A phenylalanine in a loop between helices is the landmark of this site, flanked by tyrosines, small hydrophobic residues and charged groups. It belongs to the target, a DUF3791 domain-containing protein from Oscillospiraceae, shown here as what may be a single domain.

Target: MSRETTEFVIYIINEVANTRGLYPSKVYKVMESTGCISKYLIPFYDVLHSMSSQSVVEDVLEYVTSRGESL

Starting binder, a nanobody: EVQLVESGGGLVQPGGSLRLSCTASGMIYTIKFMGWYRQAPGNQRELAATIASDGREIYADSVKGRFTISRDKNTVYLQMNSLKPEDTAVYYCHLFATPHRSDLDPYWGQGTQVTVSS

In silico complex, binder last:
């Protein structure tokens, strides 16, 4: 995983945490366990880093909640 | 149940043009982004072009100014002009979407070969 992709993943984790008033460690655990990091953020980095952070956060929230988690 | 049907690939000389299309079949609630990735032999799959739900078009630097992506409902088109041998690859339609009564997920086509050769 490239430095740029790693920085993007960390950035999105913190944006989700700020949006929902949660600790980043909680957000990370949920995003990791649902596959959001490995199956969505990393493979589509080239698309996602050009999208608005609000759009990506909304999609992350949909991704994890549809898979039975709560953020 | 979601199927991506790709067409438009083929063999073309350098400087030529091709137009790819991909239609997502099935009941789809929301499309987040849809477009094309490509994979040349010995390389990793890479973005060529995609269009997001907000209308933003995203292109790889290597194709900017030569490729144009557009979308009409569940169909995405890639107009490829001024083709170069370096554009030779399998082009995969991709879709990130929420189908009717299903989860937000990525979907991939089977790929269509584009060959640019003199």
């Amino acid at each position: 995983m490239s430095r740029e992709t790693t920085e993007f993943v960390i950035y999105i984790i913190n944006e989700v945490a700020n949006t929902r008033g949660l600790y980043p460690s909680k957000v990370y655990k949920v995003m990791e366990s649902t596959g959001c990091i490995s199956k969505y953020l990393i493979p589509f980095y080239d698309v996602l880093h050009s999208m608005s952070s609000q759009s990506v956060v909304e999609d992350v929230l949909e991704y994890v909640t549809s898979r039975g988690e709560s953020l | 149940e979601v199927q991506l049907v790709e067409s438009g690939g083929g063999l073309v000389q350098p400087g030529g043009s091709l137009r790819l299309s991909c239609t997502a079949s099935g009941m789809i609630y929301t499309i987040k982004f849809m477009g094309w990735y490509r994979q040349a032999p010995g390389n990793q799959r890479e973005l060529a072009a995609t269009i997001a739900s907000d209308g933003r078009e995203i292109y790889a630097d290597s194709v900017k100014g030569r490729f144009t992506i557009s979308r009409d409902k569940n169909t995405v088109y890639l107009q490829m002009n001024s083709l170069k041998p370096e554009d030779t690859a399998v082009y995969y339609c991709h879709l990130f979407a929420t189908p009717h009564r299903s989860d937000l997920d990525p979907y991939w086509g089977q790929g269509t070969q584009v060959t640019v050769s003199s």

Every structure and outcome here is computed, with binding predicted from a modelled interface and never measured. Numbering is sequential along each chain and follows no antibody scheme. All changes are in the binder, and each mutant is compared with the template, the best design so far.

## Position 103

What happens on changing D to L at position 103, where the CDR3 aspartate rests against target S66?

The mutant is predicted to bind more tightly and becomes the template. Leucine keeps that contact and adds target R67, probably because it can lie along the nonpolar stem of the arginine.

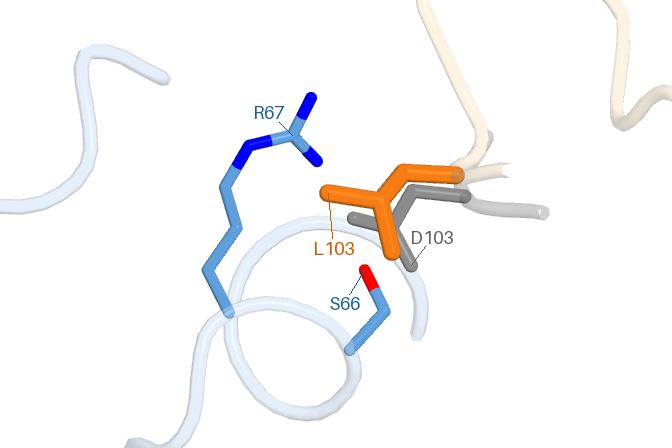
D to L at position 103 beside target S66 and R67, with the old side chain gray, the new one orange and target residues blue. In every panel, a dashed line is a polar contact in that particular model; the discussion ignores those that don't recur across predictions.

## Positions 33 and 98

Binder F33 in CDR1 covers target Y40, F44, V47 and L48, while T98 in CDR3 hydrogen-bonds to target E62. How do F to G at position 33 and T to M at position 98 fare?

The pair is predicted to be severely damaging, and no reliable complex emerges. Glycine may leave a hydrophobic patch uncovered, and methionine lacks threonine's hydroxyl, but their effects cannot be separated.

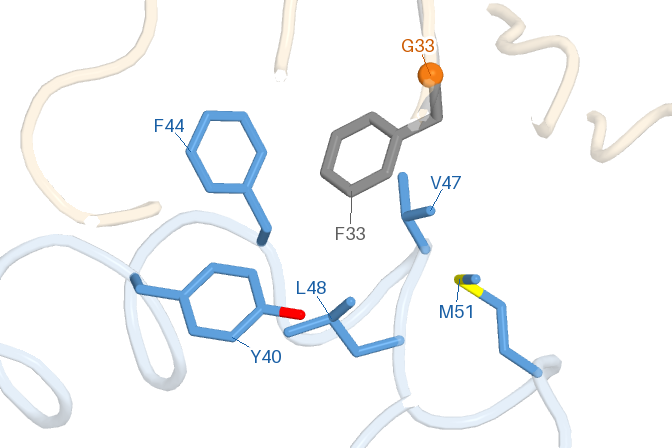
F to G at position 33, overlaid on the template's pose, with target Y40, F44, V47, L48 and M51.

## Positions 102 and 106

In CDR3, S102 has no lasting target contact and P106 touches target F44. What follows from S to G at position 102 with P to V at position 106?

The calculation favors this mutant, and both changes carry forward. Valine reaches target Y40 as well as F44, while glycine makes no steady contact. Binder F96 shifts from target Y63 to D59, and binder L47 leaves target V47. Broader aromatic coverage may explain the gain, though altered loop flexibility could contribute.

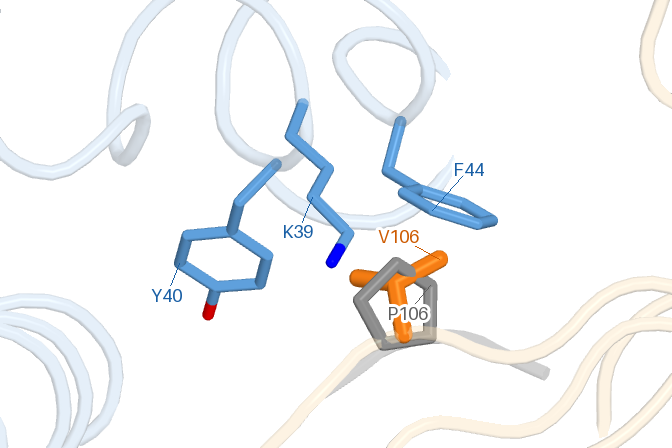
P to V at position 106, with target K39, Y40 and F44.

## Positions 29, 56 and 96

This mutant combines Y to D at position 29, R to G at position 56 and F to Y at position 96. Binder Y29 in CDR1 has no steady partner, R56 in CDR2 hydrogen-bonds to the backbone of target S50, and F96 in CDR3 meets target Y40 and D59. What is the result?

It is a far poorer predicted binder. The bond to S50 disappears and D29 finds no partner, although Y96 adds target Y63. Burying a hydroxyl or disturbing a loop could be costly, but no single cause stands out.

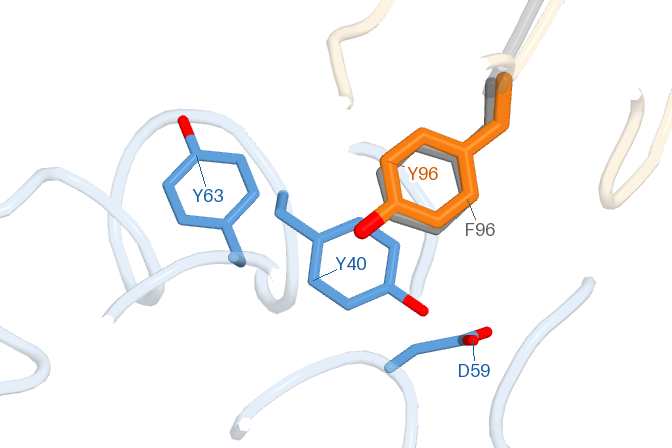
F to Y at position 96, with target Y40, D59 and Y63.

## Positions 58 and 104

Binder I58 in CDR2 touches target V47 and S50. L104 in CDR3 lies against target D59 and E62, its backbone bonded to target R67. How does the site take I to S at position 58 and L to H at position 104?

Predicted binding is much weaker. Serine hydrogen-bonds to S50 and histidine to E62, but the binder's framework Y37 loses its hydrogen bond to the backbone of target P43. The new polar bonds may not repay the lost hydrophobic contact.

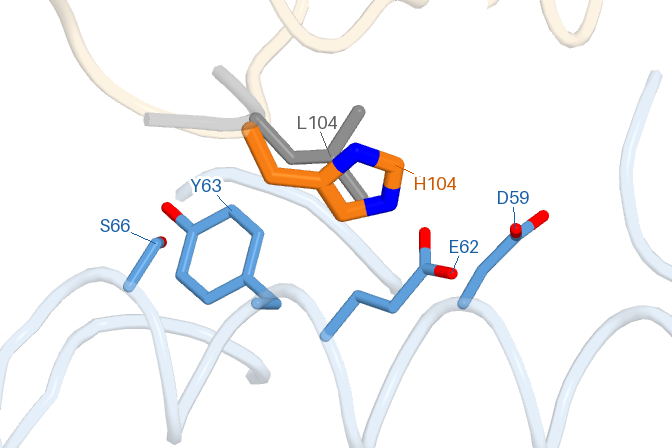
L to H at position 104, with target D59, E62, Y63 and S66.

## Positions 50 and 94

Binder T50 in CDR2 contacts target V47, and H94 in CDR3 contacts target F44. What do T to W at position 50 and H to I at position 94 do?

They are strongly disfavored by the calculation. Tryptophan still meets V47, but both position 94 and binder F33 lose F44, and the Y37 hydrogen bond goes. The bulky ring may push the surfaces out of register.

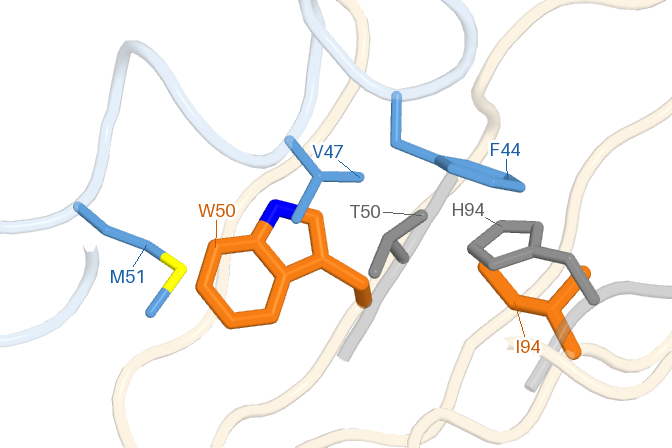
T to W at position 50 and H to I at position 94, with target F44, V47 and M51.

## Positions 56, 104 and 106

Binder R56 bonds to target S50, L104 touches target D59 and E62, and V106 meets target Y40 and F44. What comes of R to H at position 56, L to F at position 104 and V to F at position 106?

The mutant is predicted to bind far worse. Histidine only grazes target S50 and M51. Both phenylalanines keep the old partners, with F104 adding target Y63, but binder F33 loses Y40 and F44 and the Y37 bond breaks. The larger rings may crowd their neighbors.

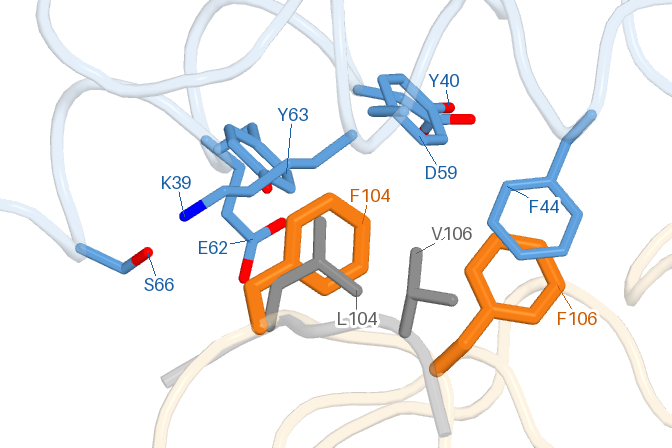
L to F at position 104 and V to F at position 106, with target K39, Y40, F44, D59, E62, Y63 and S66.

## Positions 50, 96 and 103

What about T to L at position 50, F to K at position 96 and L to H at position 103? The original residues touch target V47, Y40 with D59, and S66 with R67, respectively.

The combination is predicted to be very damaging, leaving no trustworthy binding pose. Burying lysine's charge beside target Y40 is one plausible cost, but the other changes may matter as much.

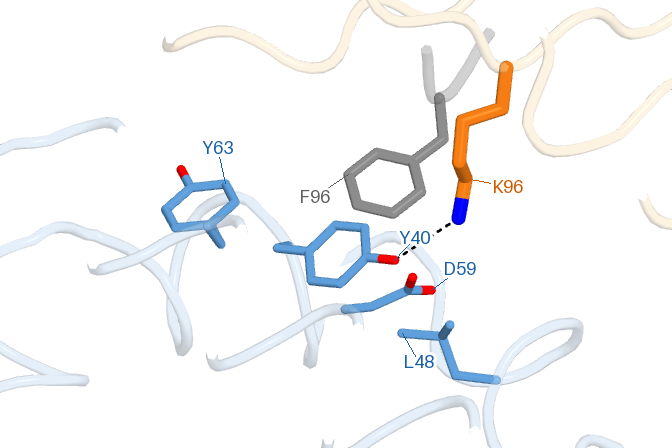
F to K at position 96, with target Y40, L48, D59 and Y63.

## Position 50

Binder T50 sits against target V47. What does T to V at position 50, a methyl in place of a hydroxyl, do alone?

The mutant is predicted to bind much more weakly. Valine keeps that contact, but binder F33 loses target V47, V106 loses target Y40, and the Y37 hydrogen bond vanishes. Since the size hardly changes, the hydroxyl may help organize this surface, which would also fit the tryptophan and leucine mutants.

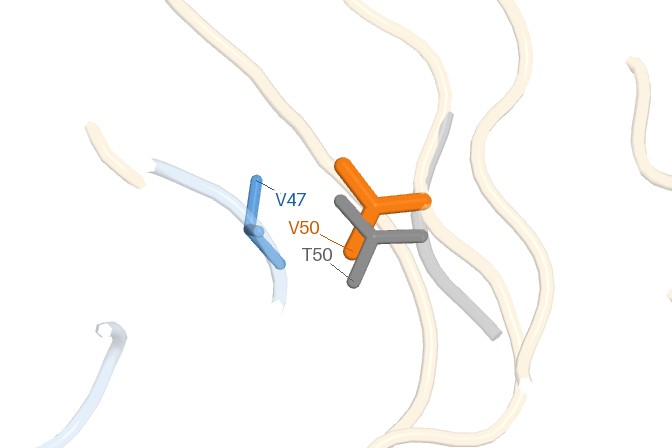
T to V at position 50, with target V47.

## Position 56

Binder R56 donates a hydrogen bond to the backbone of target S50. What is the effect of reversing its charge, with R to D at position 56?

The change is predicted to be tolerated, with little difference, and the template stays. Aspartate makes no steady contact, so the bond appears dispensable, perhaps because water can replace it.

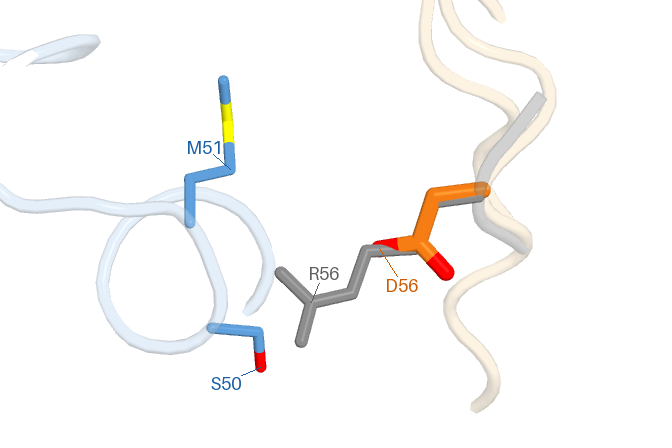
R to D at position 56, with target S50 and M51.

## Positions 56, 104 and 106 again

Here the changes are R to E at position 56, L to V at position 104 and V to P at position 106. The old residues meet target S50, the D59, E62 and R67 cluster, and Y40 with F44, respectively. How does the mutant compare?

The calculation heavily disfavors it and cannot place it with confidence. Because an acid is tolerated at 56, suspicion falls on CDR3, where a shorter residue at 104 and the restored proline may spoil the fit.

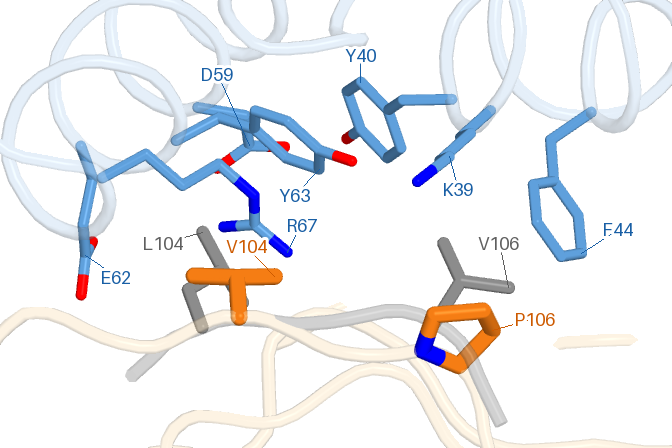
L to V at position 104 and V to P at position 106, with target K39, Y40, F44, D59, E62, Y63 and R67.

## Positions 33, 52 and 53

Binder F33 covers the hydrophobic patch around target F44, while A52 and S53 in CDR2 have no steady partners. What results from F to L at position 33, A to I at position 52 and S to G at position 53?

This is a better predicted binder, and all three changes enter the template. Leucine only brushes the patch and glycine has no steady contact, but isoleucine reaches target M51. Binder F96 and L104 gain target Y63, with L104 leaving D59, and binder L47 regains target V47. The added hydrophobic contacts may outweigh the lost ring, though no change is tested alone.

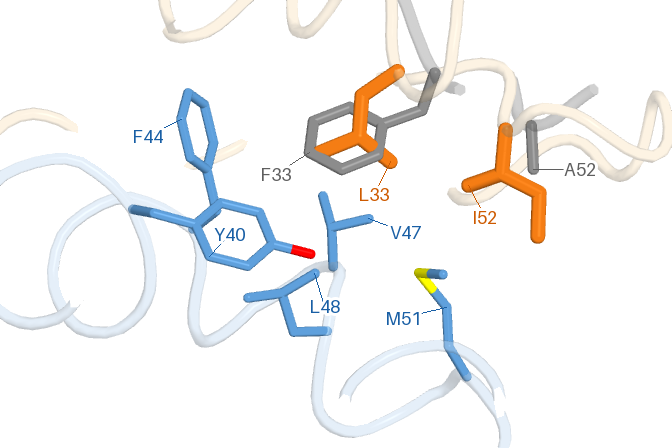
F to L at position 33 and A to I at position 52, with target Y40, F44, V47, L48 and M51.

## Positions 52, 56 and 104

Binder I52 touches target M51, R56 bonds to target S50, and L104 now lies against target E62 and Y63. How do I to L at position 52, R to E at position 56 and L to M at position 104 perform?

Together they are predicted to bind much worse. L52 and M104 keep the same partners, and only the apparently dispensable S50 bond is lost. The contacts do not explain the drop.

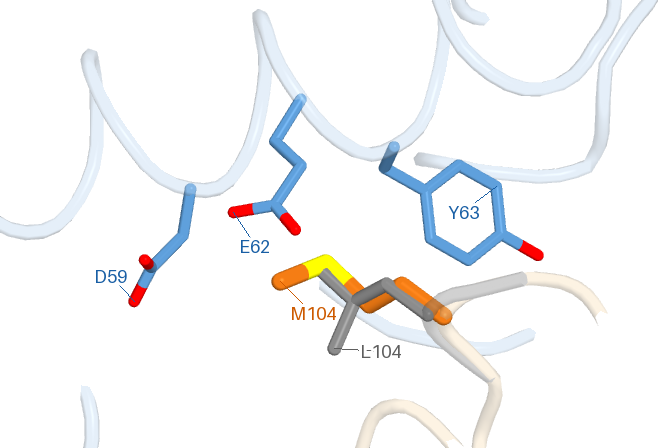
L to M at position 104, with target D59, E62 and Y63.

## Positions 98 and 101

In CDR3, T98 hydrogen-bonds to target E62 and R101 has no regular partner. What follows T to K at position 98 with R to S at position 101?

Predicted binding is about the same, so neither is kept. Lysine scarcely reaches E62, serine finds no partner, and binder K32 loses its salt bridge to E62. These polar links to E62 seem to contribute little.

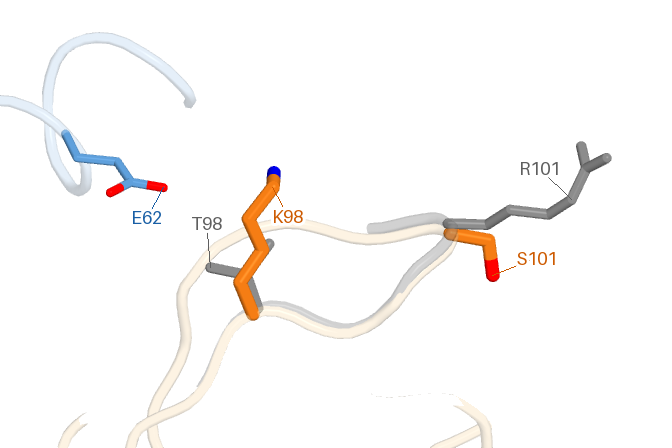
T to K at position 98 and R to S at position 101, with target E62.

## Position 34

Binder M34 in CDR1 has no steady target contact. Does M to I at position 34 matter?

The calculation is essentially indifferent, and the template stands. Isoleucine also stays clear of the target, probably facing the nanobody's core.

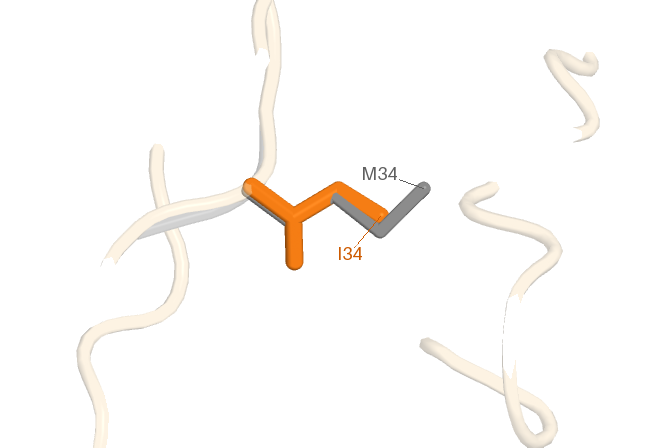
M to I at position 34, with no target residue near enough to draw.

## Positions 58, 94 and 104

Binder I58 touches target V47, H94 touches target F44, and L104 touches target E62 and Y63. What happens with I to N at position 58, H to F at position 94 and L to K at position 104?

The result is a much poorer predicted binder. N58 and F94 keep their partners, and lysine forms salt bridges with target D59 and E62. However, it leaves Y63, binder K32 loses its bridge to E62, and binder L47 slips off target D46 and V47. Charge pairing may be a poor substitute for nonpolar fit here.

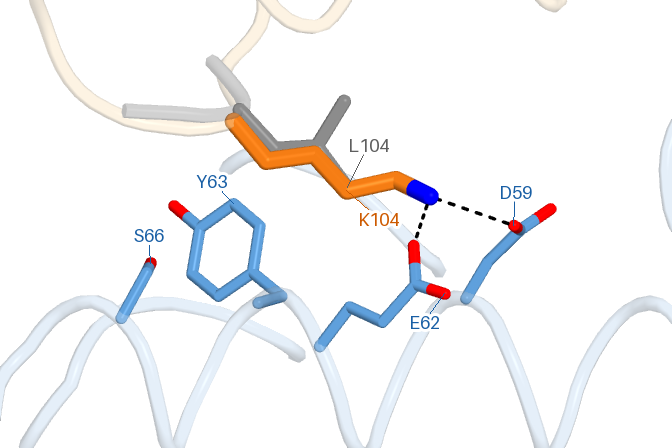
L to K at position 104, with target D59, E62, Y63 and S66.

## Positions 34 and 57

Neither binder M34 nor E57 in CDR2 holds a target contact. What do M to I at position 34 and E to I at position 57 bring?

They are predicted to be tolerated without clear gain and are not kept. Neither isoleucine engages the target. Binder R56 loses target S50 and I58 loses target V47, suggesting some slack at this edge.

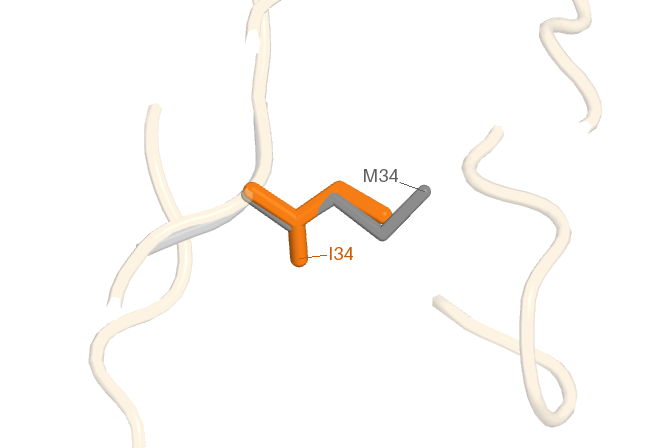
M to I at position 34, which has no target residue close enough to show.

## What the target wants

The best design is the mutant that introduces L33, I52 and G53 while inheriting G102, L103 and V106. It is predicted to bind far more tightly than the start, with a confidently modelled interface.

Final binder: EVQLVESGGGLVQPGGSLRLSCTASGMIYTIKLMGWYRQAPGNQRELAATIIGDGREIYADSVKGRFTISRDKNTVYLQMNSLKPEDTAVYYCHLFATPHRGLLDVYWGQGTQVTVSS

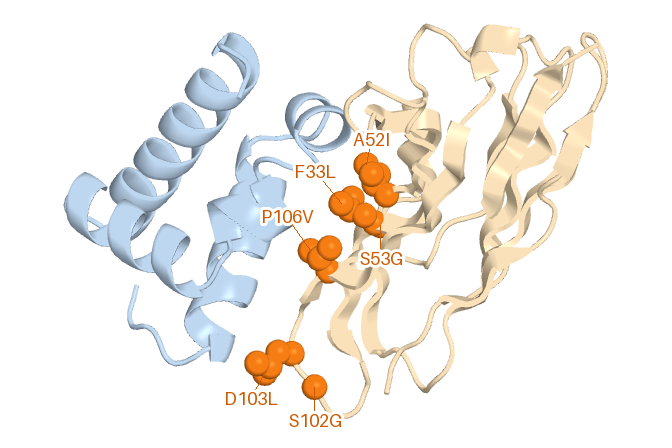
The final complex, with the target pale blue, the binder pale orange and side chains that differ from the start as orange spheres.

The predictions favor a close, largely hydrophobic fit. Binder Y37, H94, V106 and W108 surround target F44, while F96 spans target Y40, D59 and Y63. Medium aliphatic side chains suit the surrounding surface: I52 at target M51, L103 at S66 and R67, and L104 at E62 and Y63. Of these, only L103 shows its benefit in isolation.

Binder L47, T50 and I58 cover target V47, and position 50 favors threonine even over valine. In the modelled complex, binder K32 pairs with target D59 and E62, D105 pairs with target K39 and R67, and Y37 bonds to the backbone of target P43. Positions 34, 56, 57, 98 and 101 appear more forgiving.

The predictions argue against replacing T50 with a hydrophobic residue. They also caution against stripping position 33 to glycine or replacing H94, F96 or L104, although that evidence comes from combined changes. Extra hydrogen bonds or salt bridges bring no predicted gain in the mutants that give up nonpolar contact to make them.